Researcher: The target is a Nudix hydrolase domain-containing protein from Planctomycetota, and the binder is a nanobody. Each chain is numbered sequentially from its first residue.

Target sequence: MASSENTAIQQAAAIPYRYREREPEFCMITSIRQGTWGFPKGIIDPGETAEETALKEAEEEAGLHGRIAGDLLGRYEYCKWGAVLAVKVYLMQVTAADDDWQEADLRKRRWFRAEEALAAIDRSELRELLAAARQRIESQSG

Starting nanobody: QVQLQESGGGLVQAGGSLRLSCAASGSISRIKVMGWYRQAPGKQREFVAISIFDYINYAGSVKGRFTISRDNAKNTVYLQMNSLEPEDTAVYYCNVHRLELSYWGQGTQVTVSA

Computed backbone of the complex, before any changes:
């Protein structure tokens, strides 16, 4: 009763970035089923924080290591399995990328300039979050 | 790949109970999402129940009568069906998700007689 009608399934996602030529690049991965570009995301396991999940999924799905940059960037919801899934989204500054990682054979990984990333995203809420990520990165001017 | 084997279906009188089992085998690590769907003759396959860790959800028509549970050590999901009604007659399918991919069993027939 309470688990389905009053509680959303909690997920966390990472928007991974790095600097190249003093410009931000964002790392995107393809979904396994449809091959569409998006960001690492997963269900928050019992005992994990949303931040820990975002970093774990970035490592597992995209082979990326780094740190969460700042507070929660934002959130969005969608429906699946007859339930609402609530996604907490964090900006992640990448410090290393593995050449071989857990899901390397299942997903493509590519670095996108900001405008390319915006063009690859279908979901308007995620495009807004990417715009927020760009603003946060610019304010960090490093 | 994931392979699924359902069992426990059969014929039962209205008001009776059945317990379905679905064992997953093959590449089964990291299966978090397991569930049950059903398809009556001439109808679309419909959601029955799903389990994601402690999160459990049911279709409204079975809530209070059906209980999903799982044994993670055996990679098996169960559906306890109580107070069965003739409208519950259907082929019941196990469904799991692994790495965004959806896997289905071949189904088990449940027939509830008046």
């Amino acid at each position: 009763m309470a688990s389905s009608e009053n509680t959303a399934i909690q997920q966390a996602a990472a928007i991974p970035y790095r600097y190249r030529e003093r410009e931000p690049e964002f790392c995107m991965i393809t979904s396994i089923r449809q091959g569409t570009w998006g960001f690492p995301k997963g269900i928050i396991d019992p005992g994990e924080t949303a931040e820990e999940t975002a970093l774990k999924e970035a490592e597992e799905e995209a082979g990326l290591h780094g740190r969460i940059a700042g507070d929660l960037l934002g959130r969005y919801e969608y429906c699946k399995w007859g339930a609402v899934l609530a996604v907490k989204v964090y900006l992640m500054q990448v410090t290393a990328a593995d050449d071989d990682w857990q899901e390397a054979d299942l997903r493509k990984r590519r670095w996108f300039r900001a405008e390319e990333a915006l063009a690859a995203i279908d979901r308007s809420e995620l495009r807004e979050l990417l715009a927020a990520a760009r603003q946060r990165i610019e304010s960090q001017s490093g | 790949q994931v392979q699924l084997q359902e069992s426990g279906g059969g014929l039962v009188q209205a008001g009776g109970s059945l317990r379905l089992s679905c064992a997953a085998s093959g590449s089964i690590s990291r299966i978090k999402v397991m569930g049950w769907y059903r398809q009556a003759p001439g109808k679309q396959r419909e959601f029955v129940a799903i389990s994601i860790f402690d999160y459990i959800n049911y279709a409204g028509s079975v809530k209070g009568r059906f209980t999903i549970s799982r044994d993670n050590a055996k990679n098996t999901v169960y559906l306890q069906m109580n107070s069965l009604e003739p409208e519950d007659t259907a082929v019941y399918y196990c469904n799991v998700h692994r790495l965004e991919l959806s896997y289905w069993g071949q189904g088990t027939q449940v027939t509830v007689s008046a």

Modeller: Every structure and every effect on binding discussed here is computed, not measured, so whether any of these nanobodies really binds is unknown.

Researcher: Start in CDR3. Glu100 of the nanobody sits against target residues Ser31 and Ile32. What does Glu100Arg do?

Modeller: It is predicted to destabilize the complex, so the parent sequence stays as it is. In the parent, the Glu100 side chain hydrogen-bonds to the backbone of Ile32 and forms a salt bridge with the target's Arg107, despite having Glu61 nearby. The variant has no reliably predicted pose, so its new contacts can't be read. A likely reason is charge: arginine would face Arg107 with like charge instead of opposite.

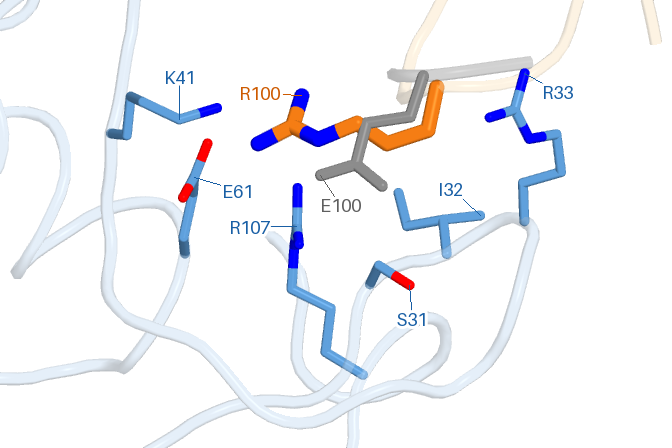
Glu100Arg, laid onto the earlier design's pose, with the old side chain in gray, the new one in orange and target residues including Ser31, Ile32 and Arg107 in blue. Throughout, dashed lines are the polar contacts of just the one model drawn; the text counts only contacts that most of the models share.

Researcher: Next, a double variant, Lys32His/His97Ala. Lys32 is in CDR1 and His97 in CDR3.

Modeller: The predicted effect is strongly negative, and neither substitution is kept. Lys32 pairs with the target's Asp45, though it also lies near the like-charged Lys56. His97 stacks against Trp81 and hydrogen-bonds to it. No trustworthy pose comes out for the variant. Alanine has no ring to set against Trp81, which may account for part of the loss, but the pair can't be split into separate contributions.

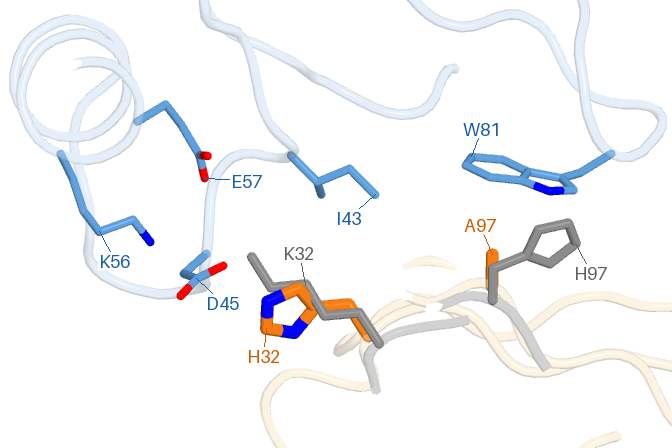
Lys32His and His97Ala, shown with target residues Asp45, Lys56 and Trp81.

Researcher: And three at once, Phe53Arg/Tyr55Phe/Leu101Asn? The first two are in CDR2, the third in CDR3.

Modeller: This variant is expected to hurt binding badly, and the parent sequence is unchanged. Phe53 covers Ile43, Asp45 and Pro46 of the target, Tyr55 rests on Ile9 and Ala83, and Leu101 touches Ile32. The model can't place the variant with confidence. Two of the three changes swap a greasy side chain for a polar or charged one at largely hydrophobic contacts, a plausible cause, though which substitution matters most is unknown.

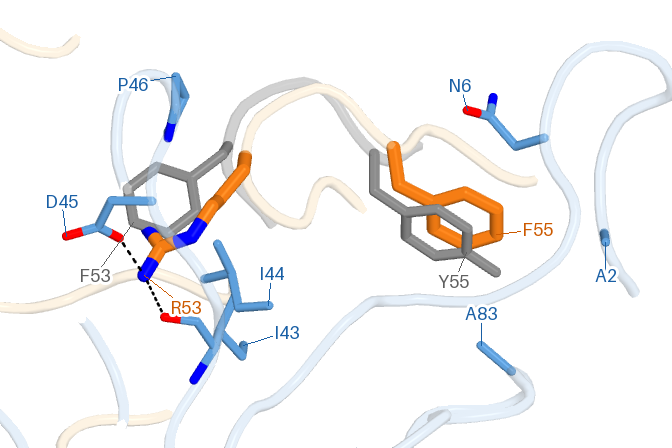
Phe53Arg and Tyr55Phe, shown with target residues Ile43, Asp45, Pro46 and Ala83.

Researcher: Consider Lys32Phe/Asn57Gln, then. That returns to CDR1 position 32 and adds a CDR2 residue, Asn57.

Modeller: A large destabilization is predicted, so both substitutions are dropped. The parent's Lys32 has its salt bridge with Asp45, and the Asn57 side chain hydrogen-bonds to the backbone of Gly82. The variant's pose is too uncertain to show what replaces them. Phenylalanine can't form a salt bridge with Asp45, which may contribute. Glutamine keeps the amide but is longer, and its share of the damage can't be isolated.

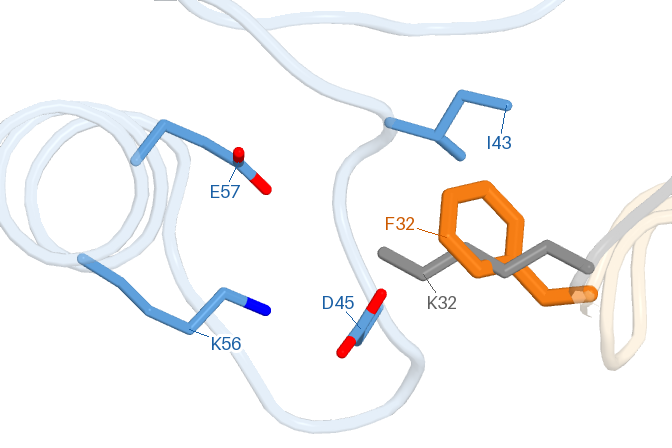
Lys32Phe, shown with target residues Ile43, Asp45 and Lys56.

Researcher: What about Arg30Phe/Ile50Leu? Arg30 is in CDR1 near acidic target residues, while Ile50 is in CDR2 beside Trp81.

Modeller: The predicted effect is roughly neutral, and the parent sequence carries on without either change. Arg30 loses its salt bridges with the target's Glu60 and Glu103, and Phe30 finds no lasting contact of its own. Leu50 still packs against Trp81, as Ile50 did. Perhaps the Arg30 salt bridges add little here, but a small gain from Leu50 could also be masking a loss.

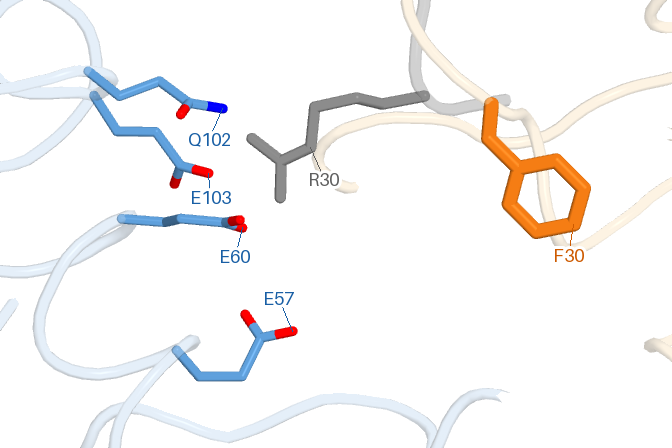
Arg30Phe, shown with target residues Glu57, Glu60 and Glu103.

Researcher: Leu99 in CDR3 lies against the target's Leu106. Does Leu99Phe, a larger hydrophobic residue, change the prediction?

Modeller: Yes, for the worse: the complex is predicted to be less stable, and Leu99 remains. The contact with Leu106 is the only one Leu99 makes in the parent, and the variant's own contacts are unclear because its pose is not reliable. Phenylalanine is still hydrophobic, so the added bulk of the ring is a more likely culprit than polarity.

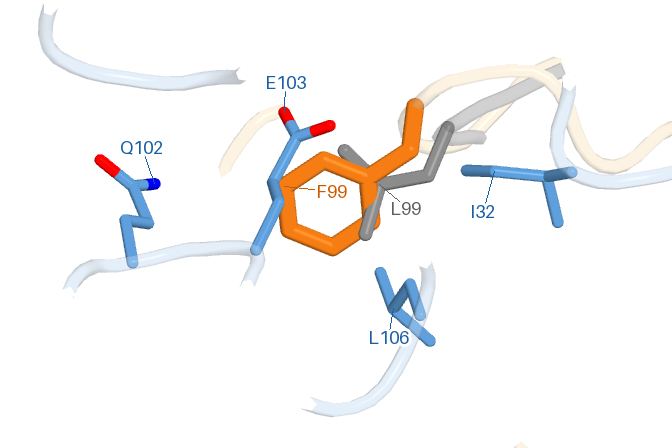
Leu99Phe, shown with target residues Ile32, Glu103 and Leu106.

Researcher: Back to CDR1 with a conservative change, Lys32Arg. The positive charge is kept.

Modeller: Even so, it is expected to hurt, and Lys32 stays. Lysine pairs with Asp45 while sitting near Lys56, and arginine could in principle do the same. With no dependable pose for the variant, the contacts don't explain the result. What it does suggest is that a positive charge alone isn't enough at this position.

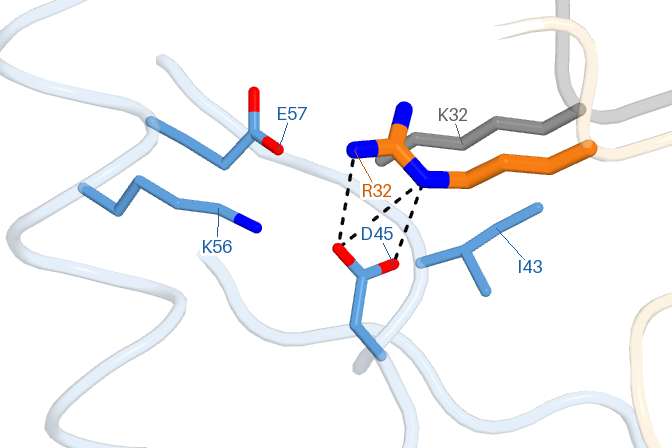
Lys32Arg, shown with target residues Asp45, Lys56 and Glu57.

Researcher: The same position again, now with an aromatic that carries a hydroxyl: Lys32Tyr.

Modeller: The predicted effect is negative here too, so the parent sequence doesn't change. Tyrosine would remove the like charge near Lys56, but it also gives up the salt bridge with Asp45, which may be the costlier side of the trade. Its actual contacts remain unknown, since the predicted placement is not reliable.

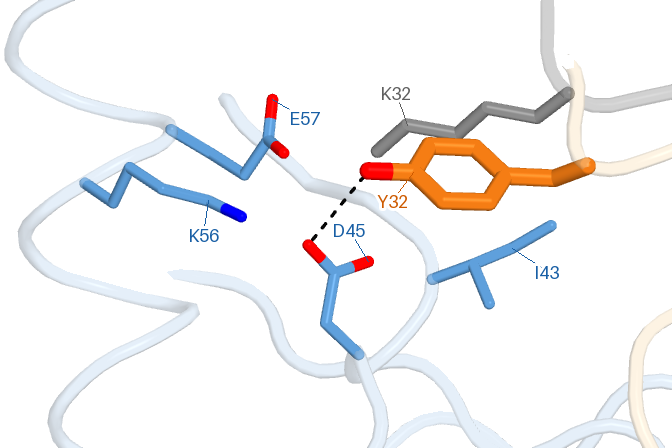
Lys32Tyr, shown with target residues Ile43, Asp45 and Lys56.

Researcher: In CDR2, Phe53 spreads over Ile43, Asp45 and Pro46. How does Phe53Val, a much smaller residue, fare?

Modeller: It is predicted to stabilize the complex, and Val53 joins the parent sequence. Valine keeps the contacts with Ile43 and Pro46 and gives up only the one with Asp45. In CDR3, Leu99 now also reaches Ile32, Glu100 gains a hydrogen bond to the backbone of Arg33 and is no longer close to Glu61, and Leu101 loses its contact with Ile32. A compact hydrophobic side chain seems to suit this patch, and because this is a single substitution, the gain belongs to it.

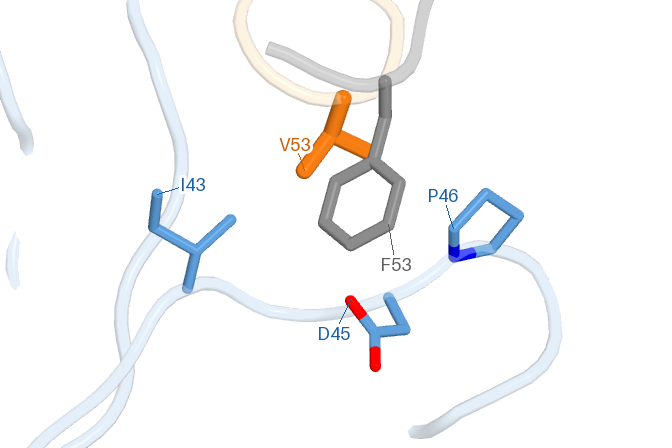
Phe53Val, shown with target residues Ile43, Asp45 and Pro46.

Researcher: With Val53 in place, try the two residues facing Trp81: Val33Phe in CDR1 and Ile50Thr in CDR2.

Modeller: Together they are expected to hurt, and neither is carried forward. Phe33 still packs on Trp81, as Val33 did, but Thr50 makes no steady contact with the target. Tyr55 shifts as well, losing Ala83 and gaining a hydrogen bond to the backbone of Gln10. The likeliest reason is that threonine, smaller and more polar than isoleucine, gives up hydrophobic contact with Trp81, though Phe33 isn't cleared.

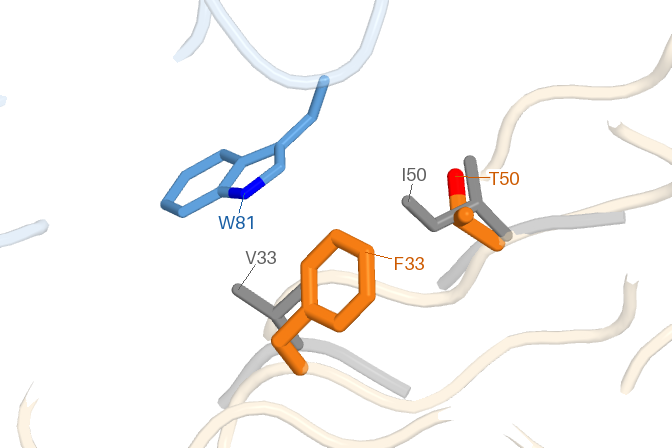
Val33Phe and Ile50Thr, shown with target residue Trp81.

Researcher: Now Arg30Tyr/Glu100Leu, one change in CDR1 and one in CDR3.

Modeller: The predicted effect is strongly negative, and the parent keeps Arg30 and Glu100. In that parent, Arg30 pairs with Glu103, while Glu100 bonds to the backbones of Ile32 and Arg33 and forms its salt bridge with Arg107. The variant gives no clear pose. Leucine is uncharged and can't replace the bridge to Arg107, a reasonable explanation, but the part played by Tyr30 is unresolved.

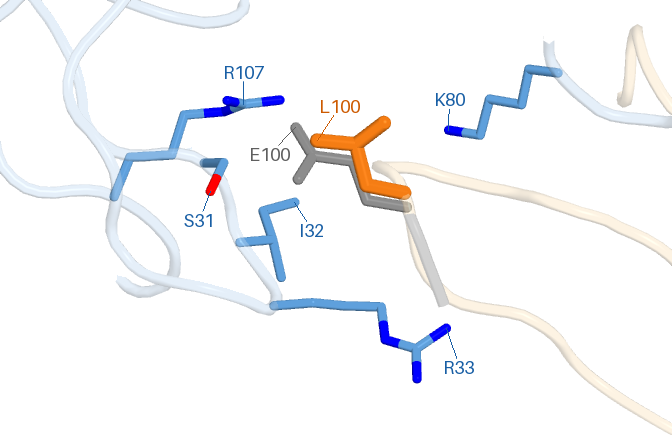
Glu100Leu, shown with target residues Ile32, Arg33 and Arg107.

Researcher: Two more in CDR3: His97Trp, against Trp81, and Leu99Lys, near Ile32 and Leu106.

Modeller: This pair is predicted to stabilize the complex, so Trp97 and Lys99 both enter the parent sequence. Trp97 packs on Lys80 as well as Trp81. Lys99 leaves the hydrophobic contacts and forms salt bridges with an acidic cluster on the target: Glu57, Glu60, Glu61 and Glu103. Some contacts are lost, including Arg30's bridge to Glu103 and Glu100's bond to the Arg33 backbone, while Leu101 regains Ile32. Opposite charge plausibly favors Lys99, but the gain can't be divided between the two.

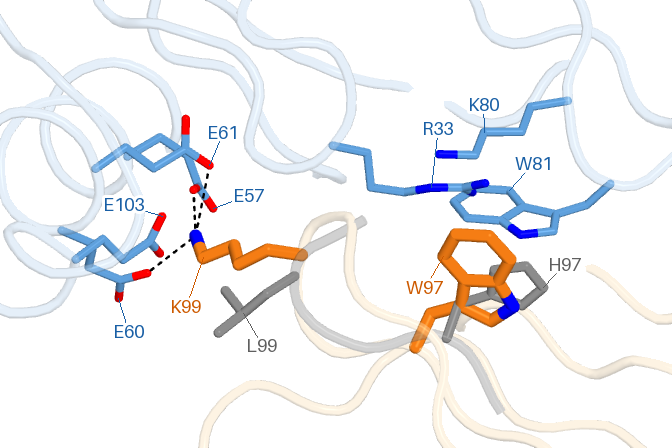
His97Trp and Leu99Lys, shown with target residues Lys80, Trp81, Glu57, Glu60, Glu61 and Glu103.

Researcher: From that parent, take Lys32His/Asp54Glu/Tyr55Trp. One is in CDR1 and two are in CDR2.

Modeller: The predicted effect is positive, and all three are carried forward. His32 keeps contact with Ile43 and hydrogen-bonds to Asp45, replacing lysine's salt bridge and ending the like-charge approach to Lys56. Asp54 had only a marginal contact with Pro46, and Glu54 has no steady one. Trp55 still covers Ile9 and Ala83, and adds Thr7, with a hydrogen bond to its backbone. The larger aromatic surface of Trp55 may help, but the three weren't separated.

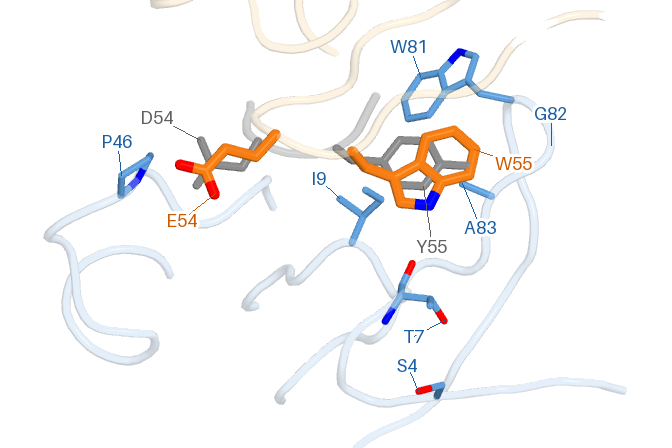
Asp54Glu and Tyr55Trp, shown with target residues Thr7, Ile9, Pro46 and Ala83.

Researcher: Then a CDR3 triple, Trp97Asp/Arg98Ser/Glu100Asp.

Modeller: It is expected to hurt severely, and the parent sequence stands. Asp97 still touches Trp81 and hydrogen-bonds to it, but the contact with Lys80 is gone. Position 98 has no steady target contact before or after. Asp100 pairs with Lys80 and loses Ser31, Ile32 and Arg107. New salt bridges from Arg30 to Glu57 and Glu60 don't rescue the prediction. Aspartate is shorter than glutamate, which may be why position 100 loses its old partners, though the triple hides each share.

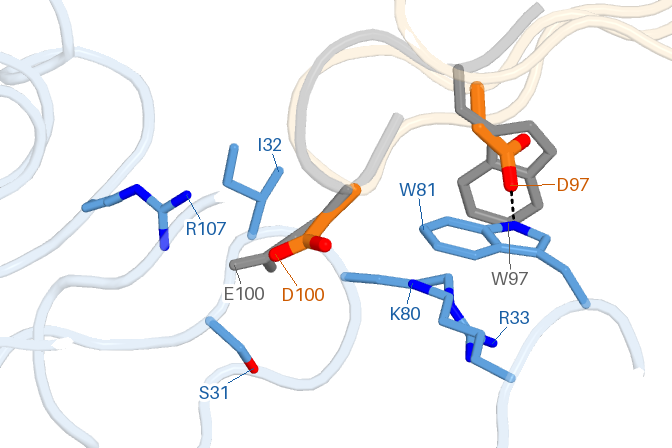
Trp97Asp and Glu100Asp, shown with target residues Ile32, Lys80, Trp81 and Arg107.

Researcher: And Arg30Lys in CDR1? Arg30 now lies against Asp45.

Modeller: Next to no change is predicted, so Arg30 stays. Lys30 keeps the contact with Asp45 and adds a salt bridge to it, yet the prediction doesn't improve. The contacts don't say why.

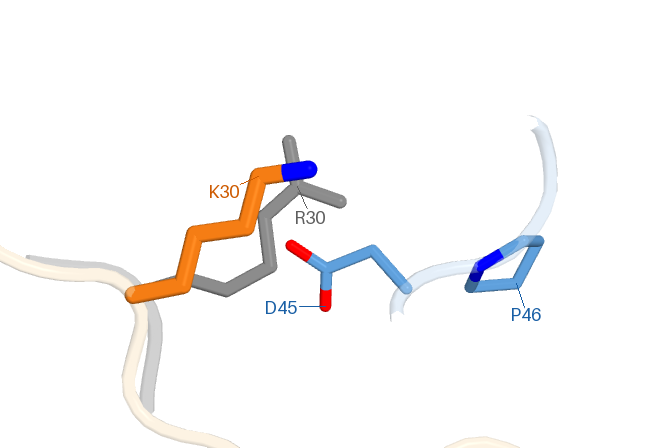
Arg30Lys, shown with target residues Asp45 and Pro46.

Researcher: Which sequence comes out best overall?

Modeller: The parent that carries Lys32His, Phe53Val, Asp54Glu, Tyr55Trp, His97Trp and Leu99Lys. It is predicted to bind far better than the starting nanobody, with a confidently modelled interface.

Final nanobody: QVQLQESGGGLVQAGGSLRLSCAASGSISRIHVMGWYRQAPGKQREFVAISIVEWINYAGSVKGRFTISRDNAKNTVYLQMNSLEPEDTAVYYCNVWRKELSYWGQGTQVTVSA

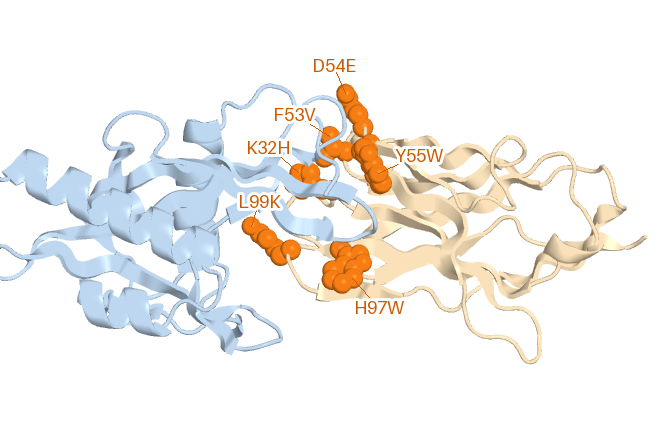
The whole final complex, with the target in pale blue, the nanobody in pale orange and the side chains that differ from the start as orange spheres.

Researcher: So what does this target want from a binder?

Modeller: The predictions favor a hydrophobic and aromatic center flanked by well-placed charges. Around the target's Trp81, they favor Val33 and Ile50, with a broad aromatic at 97. Leucine at 50 looks tolerable, while threonine there, and alanine or aspartate at 97, appear only in losing combinations. Trp55 suits the surface formed by Thr7, Ile9 and Ala83, and a compact valine at 53 is favored over phenylalanine beside Pro46.

Researcher: And the charges?

Modeller: Glu100 is the most consistent: arginine, leucine and aspartate all come with worse predictions, though only arginine was tested alone. It needs both the negative charge and the reach to Ile32 and Arg107. Lys99 suits the acidic cluster of Glu57, Glu60, Glu61 and Glu103, where phenylalanine was unfavorable in an earlier parent.

Position 32 depends on context. Arginine and tyrosine each hurt alone, and histidine appears in both a losing and a winning combination, so its own effect is unsettled. Position 30 looks more forgiving, since lysine is neutral.

The things to avoid are reversing the charge at 100, placing polar groups where the binder meets hydrophobic surface, and assuming that an extra salt bridge must improve binding.